# A minibinder for oomycete ribosomal protein uL23m

The binder covers a largely hydrophobic surface where strands, loops and the end of a helix meet. That surface belongs to uL23m, a protein of the large mitochondrial ribosomal subunit, here from Oomycota.

Target sequence: MVWNRLKFPNMAITFMGKNARTRLRDNQYVFRVEPNYTKHEIKEYLTKVYNLPVVKVNTMNYEGKFKRAFRGKYVYKEKDFKKAIVTVKE

Starting binder, 86 residues: SRRAMIRLIVRMITLIQPADLREGRRAIRRYVREEGMSLREAKELEQILENALAVVENARRPSRRKIRVLRRLLRLIRRVKRAAAQ

Computed backbone of the complex, before any changes:
Amino acid sequence: MVWNRLKFPNMAITFMGKNARTRLRDNQYVFRVEPNYTKHEIKEYLTKVYNLPVVKVNTMNYEGKFKRAFRGKYVYKEKDFKKAIVTVKE
Amino acid sequence: SRRAMIRLIVRMITLIQPADLREGRRAIRRYVREEGMSLREAKELEQILENALAVVENARRPSRRKIRVLRRLLRLIRRVKRAAAQ
């Protein structure tokens, strides 16, 4: 019972869309999550754990970029991620 | 205001993953200073932090760092709640 209510692992939420280019409304927030989470799971998680009054979630998948480290000596690929635009009730 | 409280909740969400105690404390204290925190709002944030702690404690690989941050933030909000009750 409790485990089913808490089955979601810690969602990696690392991004808020504060960029001027993002064109977010006052009641919209942008999160980055692992690609495996559906928009329904994101909504349920935010509602149940954080009591956030979510109206809708729009998601977009992004491929991680290739980057160079150690002055270009190593190349690695950043992880893929899902961007979630969360609209909350005002 | 309700809008300001929602912004605080969203900030808590984004600060828990990196386990940023300093920013978490700062956000709560700023809200208290600039908006004032009602007993209702303090109870709400307390419940939110308790929910988050339950999720982290029951994870397959519990993070000690996140647990410690959440417990410390809970201690802060409980002080704020007691002050608001008086």

Binder helix 1 lies across the target's strand residues Y29 and F31 and loop residue L52, while binder helix 3 runs past the target's V49, Y50 and N51. At the rim, binder R3 forms salt bridges with target D26 and E90. All structures and binding effects described here are computed, not measured.

Each mutant carries edits to the binder and is compared with the working design, the best so far.

## 1. V10Y

V10Y comes out far behind the starting design in the prediction. The valine in helix 1 rests against target Y29, F31 and L52; with tyrosine, the binder cannot be placed reliably. A large ring with a polar tip probably fits this greasy site poorly.

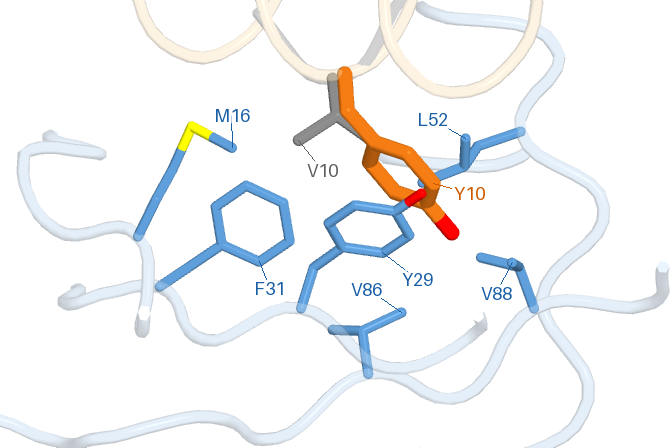
V10Y laid onto the earlier pose near target Y29, F31 and L52, with the old side chain gray, the new one orange and target residues blue. Each close-up shows one of several predicted models, with close polar atoms joined by dashes; the description keeps to bonds found in a majority of the models.

## 2. Q17Y

With Q17Y, the prediction stays about level, so the starting design remains. This loop residue keeps its contact with target A12 and now reaches target T14, but binder I13 loses target F31. The gain and loss may cancel.

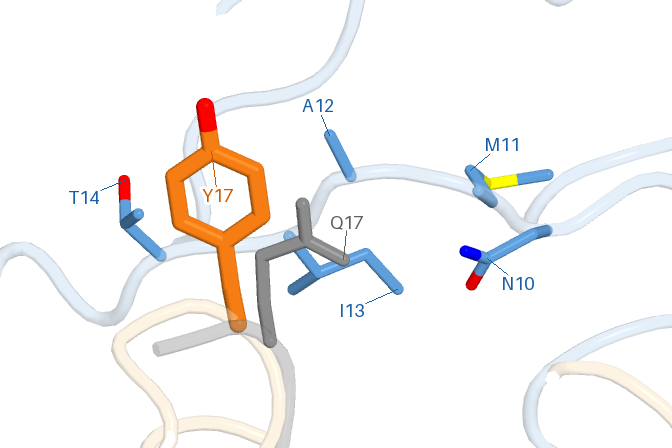
Q17Y beside target A12, I13 and T14.

## 3. Q17R/A52V

Q17R/A52V falls far behind in the prediction, and no dependable complex emerges. Originally Q17 touches target A12, and A52 in helix 3 meets target Y50. A branched valine could crowd that ring, but the new charge at 17 may also matter.

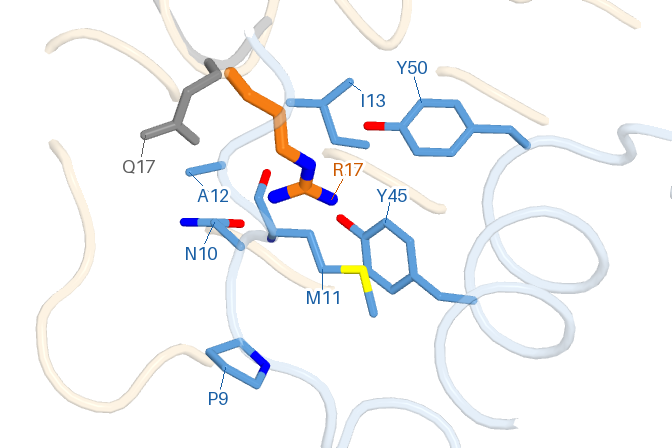
Q17R laid onto the earlier pose near target N10, A12 and I13.

## 4. A54S

A54S comes out ahead in the prediction and becomes the working design. The alanine in helix 3 has no lasting target contact, whereas serine grazes target V2; binder I9 meanwhile loses target L52. These small shifts do not explain the gain.

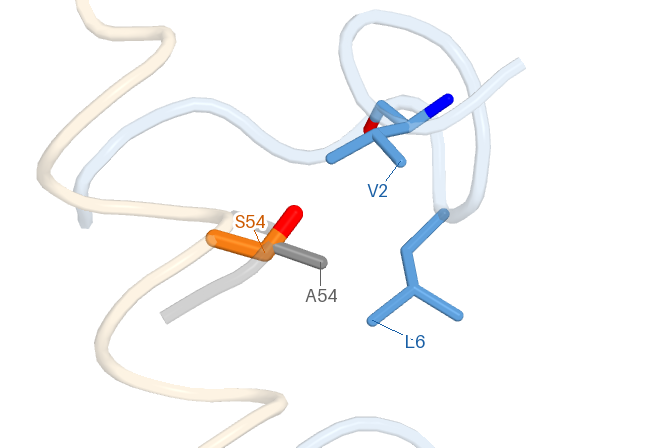
A54S near target V2 and L6.

## 5. E44L/N58L

The prediction puts E44L/N58L far behind. In helix 3, E44 hydrogen-bonds to target N51, which leucine can only lean against. N58 brushes target V2 and W3, and its replacement holds neither. Hydrophobic groups may be ill-suited to these edge positions, though their effects cannot be separated.

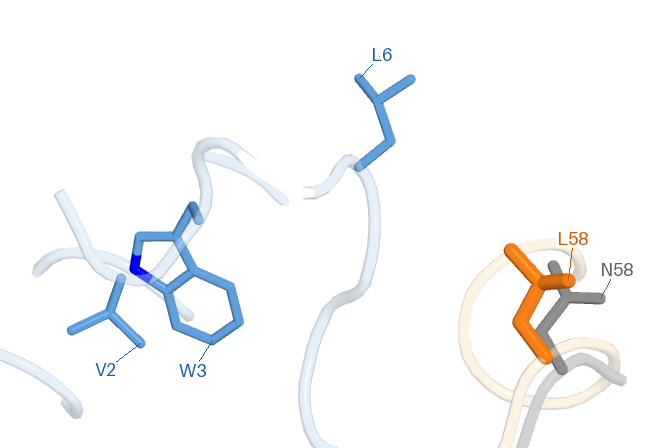
N58L near target V2, W3 and L6.

## 6. Q17F

Q17F lands behind in the prediction. Like glutamine, phenylalanine touches target A12, but binder R3 loses its salt bridge to target E90. Since tyrosine was tolerated earlier, this loop position may prefer a side chain with a polar tip.

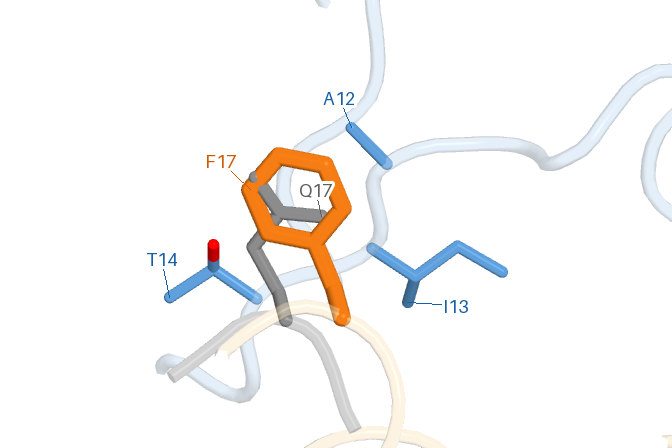
Q17F beside target A12, I13 and T14.

## 7. V10F

For V10F, the predicted result is far behind the working design. Phenylalanine keeps the valine's contacts with target Y29 and F31 and adds target L52 and V88, while binder I9 regains L52. The contacts alone would suggest a gain. Together with V10Y, the result implies that aromatic rings are too bulky or the wrong shape here, hydroxyl or not.

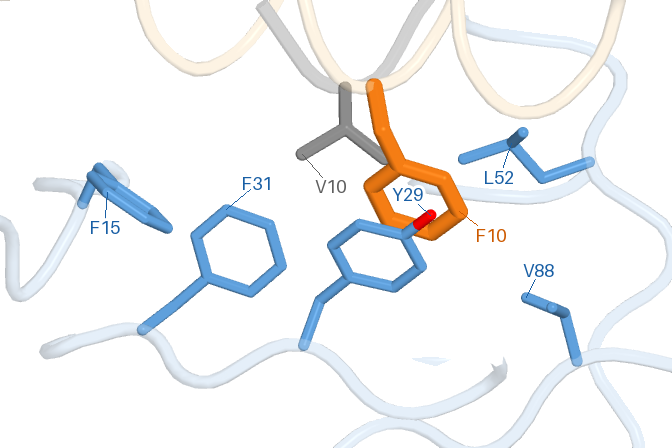
V10F among target Y29, F31, L52 and V88.

## 8. R11V/N58M

R11V/N58M comes out behind in the prediction. Position 11 in helix 1 holds no target residue before or after, methionine gives up N58's light touch on target V2 and W3, and binder R3 loses target E90. Both edits remove polar groups without adding packing, which may be the cost.

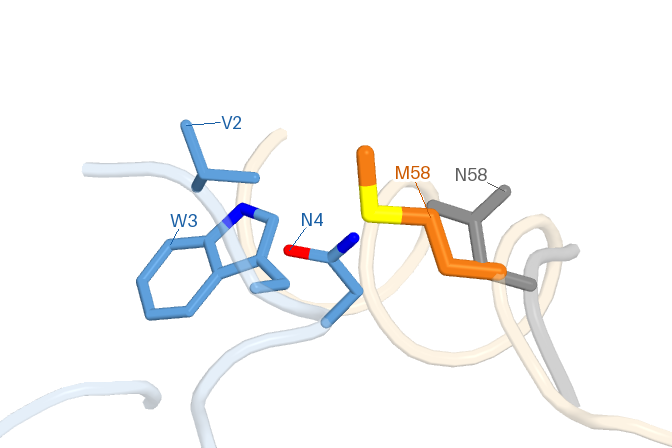
N58M near target V2, W3 and N4.

## 9. I13G/A52L

I13G/A52L ends up far behind in the prediction, with no trustworthy binding pose. Binder I13 in helix 1 normally nestles against target I13, L46 and Y50, and A52 meets that same tyrosine. Glycine removes the packing and tends to loosen a helix, while leucine adds bulk at close quarters; either could be responsible.

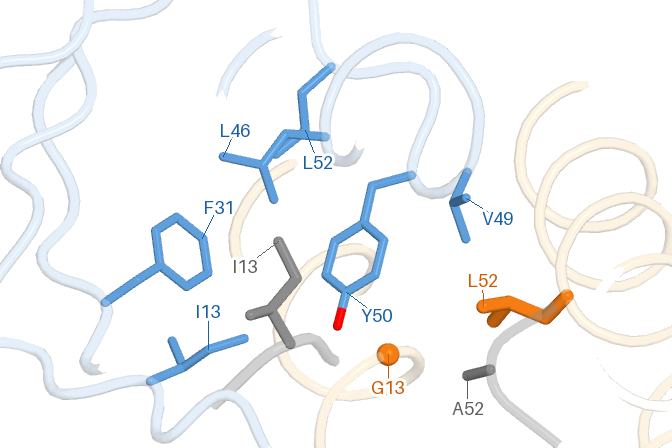
I13G/A52L around target I13, L46 and Y50.

## 10. I48F/K66R

The prediction leaves I48F/K66R far behind. I48 in helix 3 contacts target Y50 and N51, but phenylalanine keeps only Y50. In helix 4, arginine loses K66's faint contact with target N10.

Elsewhere, binder R3 parts from target D26, binder V10 from target F31, and binder A52 from target Y50. Such scattered losses suggest that the binder has shifted, perhaps pushed by the new ring.

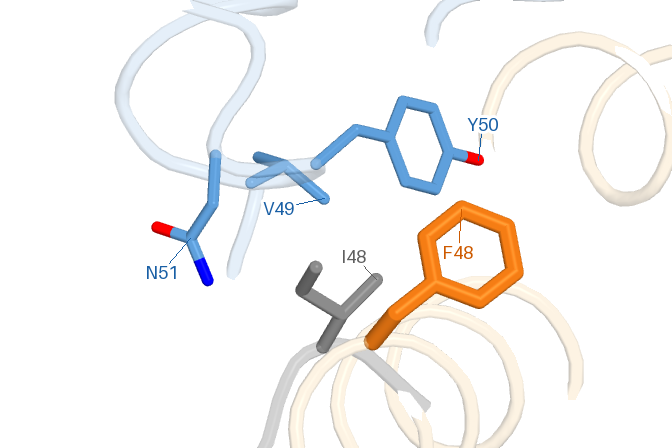
I48F beside target V49, Y50 and N51.

## 11. I6H/I48H

I6H/I48H also trails far behind in the prediction, and its placement is uncertain. I6 in helix 1 normally covers target Y29, P53 and V88, while I48 lies against target Y50 and N51. Flat, polar histidines are probably poor substitutes for aliphatic packing, although neither edit is tested alone.

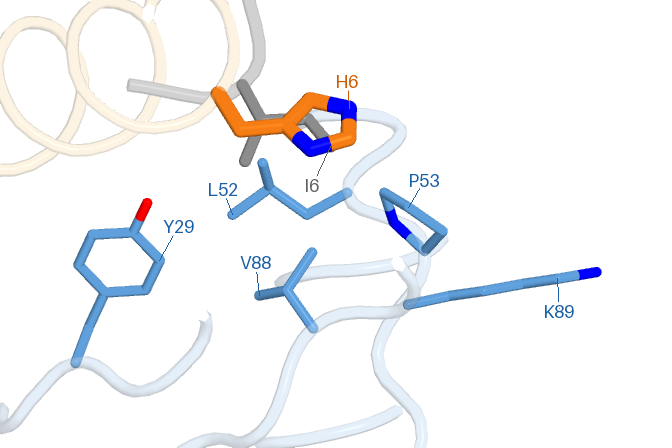
I6H near target Y29, P53 and V88.

## 12. A52M

A52M puts the design behind in the prediction. Methionine still meets target Y50, and binder I9 and A59 pick up target L52 and N10, respectively. However, binder I16 loses Y50 and binder R3 loses target E90. Position 52 seems to want a small side chain, consistent with the valine and leucine double mutants.

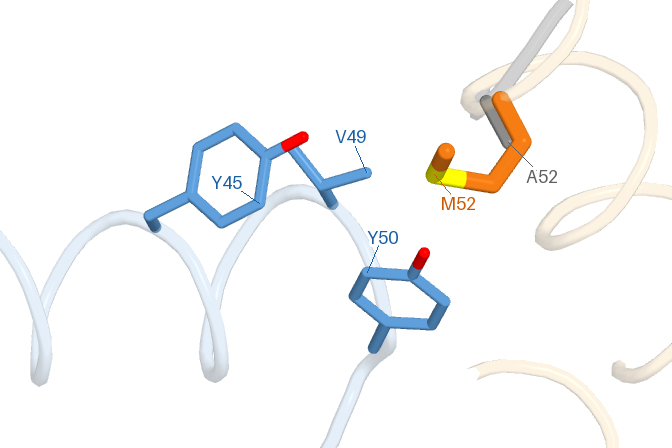
A52M beside target Y45, V49 and Y50.

## 13. V10I/K66Q

V10I/K66Q comes out ahead in the prediction and becomes the working design, retaining A54S. Isoleucine keeps target Y29 and F31 and extends to target L52, which binder I9 also regains. Glutamine turns the lysine's glancing contact with target N10 into a hydrogen bond. The gain comes despite binder R3 losing target E90 and binder I16 losing target Y50.

One extra carbon plausibly fills the site at 10 without a ring's bulk, and an amide suits an asparagine partner. The credit cannot be divided between the edits.

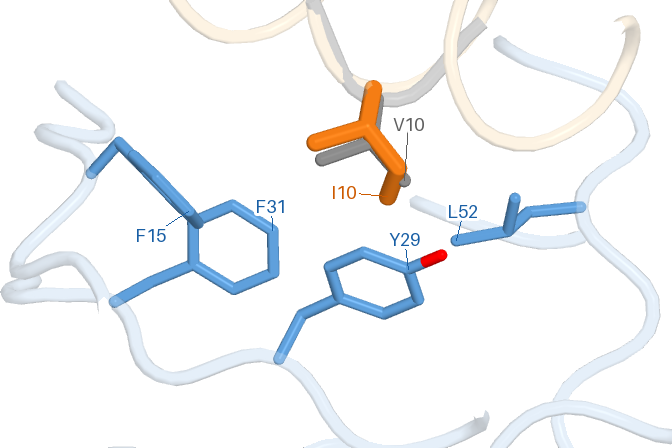
V10I among target F15, Y29, F31 and L52.

## 14. I6A/I10G

With I6A/I10G, the prediction drops far behind and yields no credible pose. I6 had covered target P53 and V88, and I10 target Y29, F31 and L52. Trimming both probably strips helix 1 of much of its hydrophobic grip.

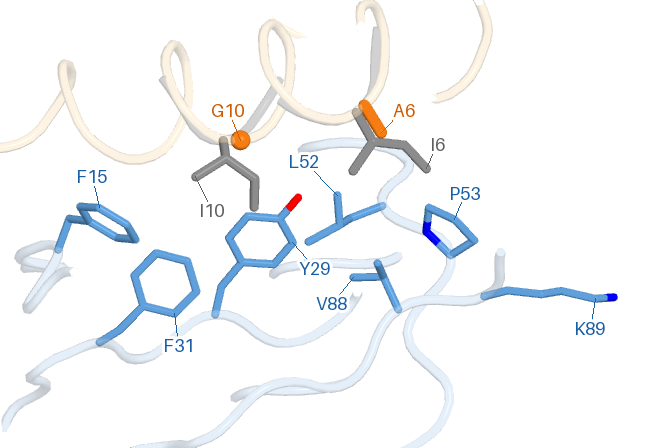
I6A/I10G laid onto the earlier pose near target Y29, F31, L52, P53 and V88.

## 15. E50K

E50K comes out about even in the prediction and is not kept. Neither side chain at this helix 3 position engages the target, which presumably explains why reversing the charge matters so little.

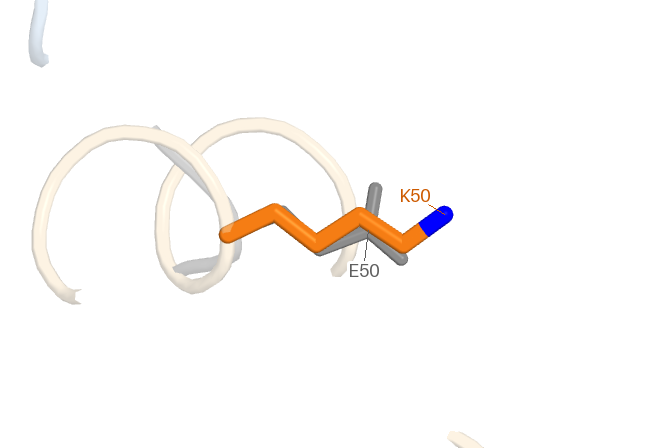
E50K, with no target residue close enough to be drawn.

## 16. R2T

The prediction is essentially unchanged by R2T, and the working design stands. At the start of helix 1, neither arginine nor threonine has a persistent target partner, so this charge appears dispensable.

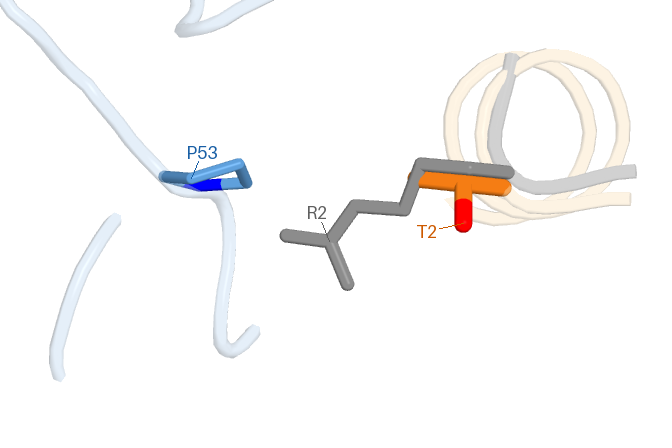
R2T near target P53.

## 17. E50W/V55N

E50W/V55N slips behind in the prediction. Tryptophan reaches target W3, where glutamate touched nothing. Also in helix 3, V55 contacts target N10 and V49, but asparagine keeps only V49, and binder T14 loses target F31. A polar group beside V49 may cost more than the new aromatic contact returns, though the tryptophan could itself be unfavorable.

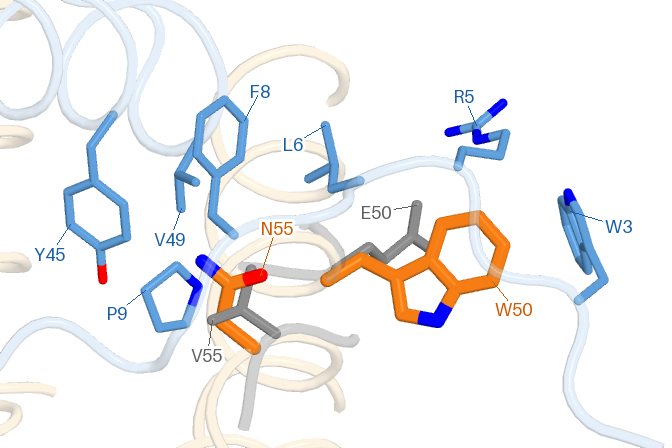
E50W/V55N near target W3, L6 and V49.

## 18. T14S/N51R

T14S/N51R finishes roughly level in the prediction and is not carried forward. In helix 1, binder T14 touches target F15 and F31; serine, a methyl group shorter, keeps only F15. In helix 3, binder N51 lies against target V49 and hydrogen-bonds to its backbone. Arginine preserves both, adding a bond to the backbone of target K48 and packing with target W3. The edits may offset each other.

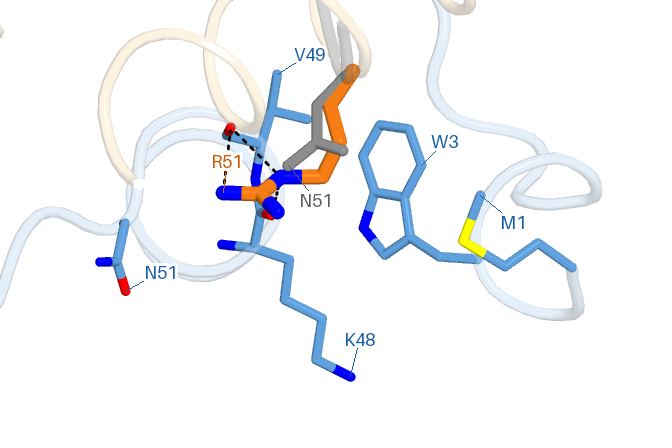
N51R beside target W3, K48 and V49.

## 19. R2L/E44Q

R2L/E44Q is neither ahead nor behind in the prediction, so the working design stays. Position 2 remains unengaged, and glutamine loses E44's hydrogen bond to target N51. That bond therefore seems expendable, and its loss alone is unlikely to explain E44L/N58L.

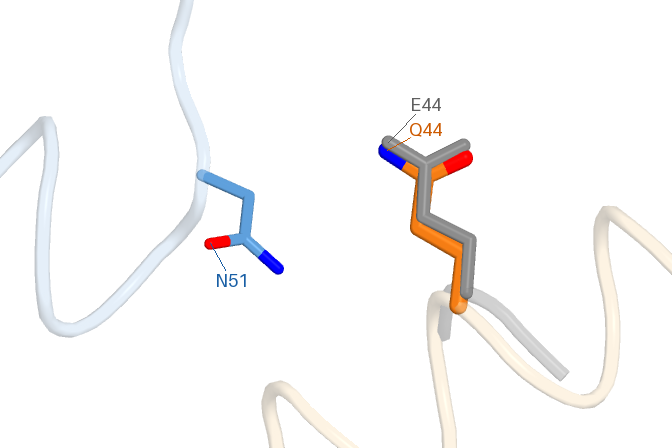
E44Q near target N51.

## What this target wants

The best design is mutant 13, carrying V10I/A54S/K66Q. It comes out far ahead of the start in the prediction, with a confidently modelled interface.

Final sequence: SRRAMIRLIIRMITLIQPADLREGRRAIRRYVREEGMSLREAKELEQILENALSVVENARRPSRRQIRVLRRLLRLIRRVKRAAAQ

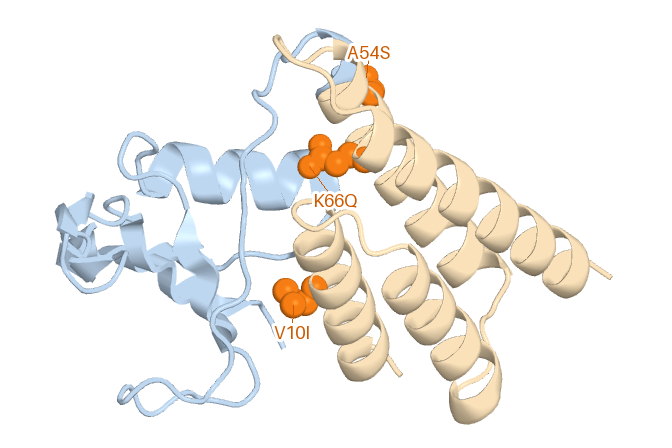
The final complex, with the target pale blue, the binder pale orange and the edited side chains I10, S54 and Q66 as orange spheres.

The predictions favor aliphatic side chains on the target's hydrophobic face. Binder I6 covers target P53 and V88, binder I10 fits target Y29, F31 and L52, and binder I9, I13, I48 and A52 surround target Y50. Binder V55 adds packing at target V49. Size matters most clearly at binder position 10, which suits valine or isoleucine, and at 52, which favors alanine. The evidence for 6, 13, 48 and 55 comes only from paired edits, and I9 is untested.

Around that core, the favored design is polar. Binder R3 pairs with target D26, binder N51 bonds to the backbone of target V49, and binder Q66 bonds to target N10. Serine is favored at 54 for unclear reasons, while 2 and 50 tolerate changes of charge.

The predictions argue against aromatic rings at 10, added bulk at 52 and phenylalanine at 17, and more tentatively against shrinking the core isoleucines, replacing them with rings, or making 58 hydrophobic. Extra contacts are not enough: this surface appears to reward a close fit.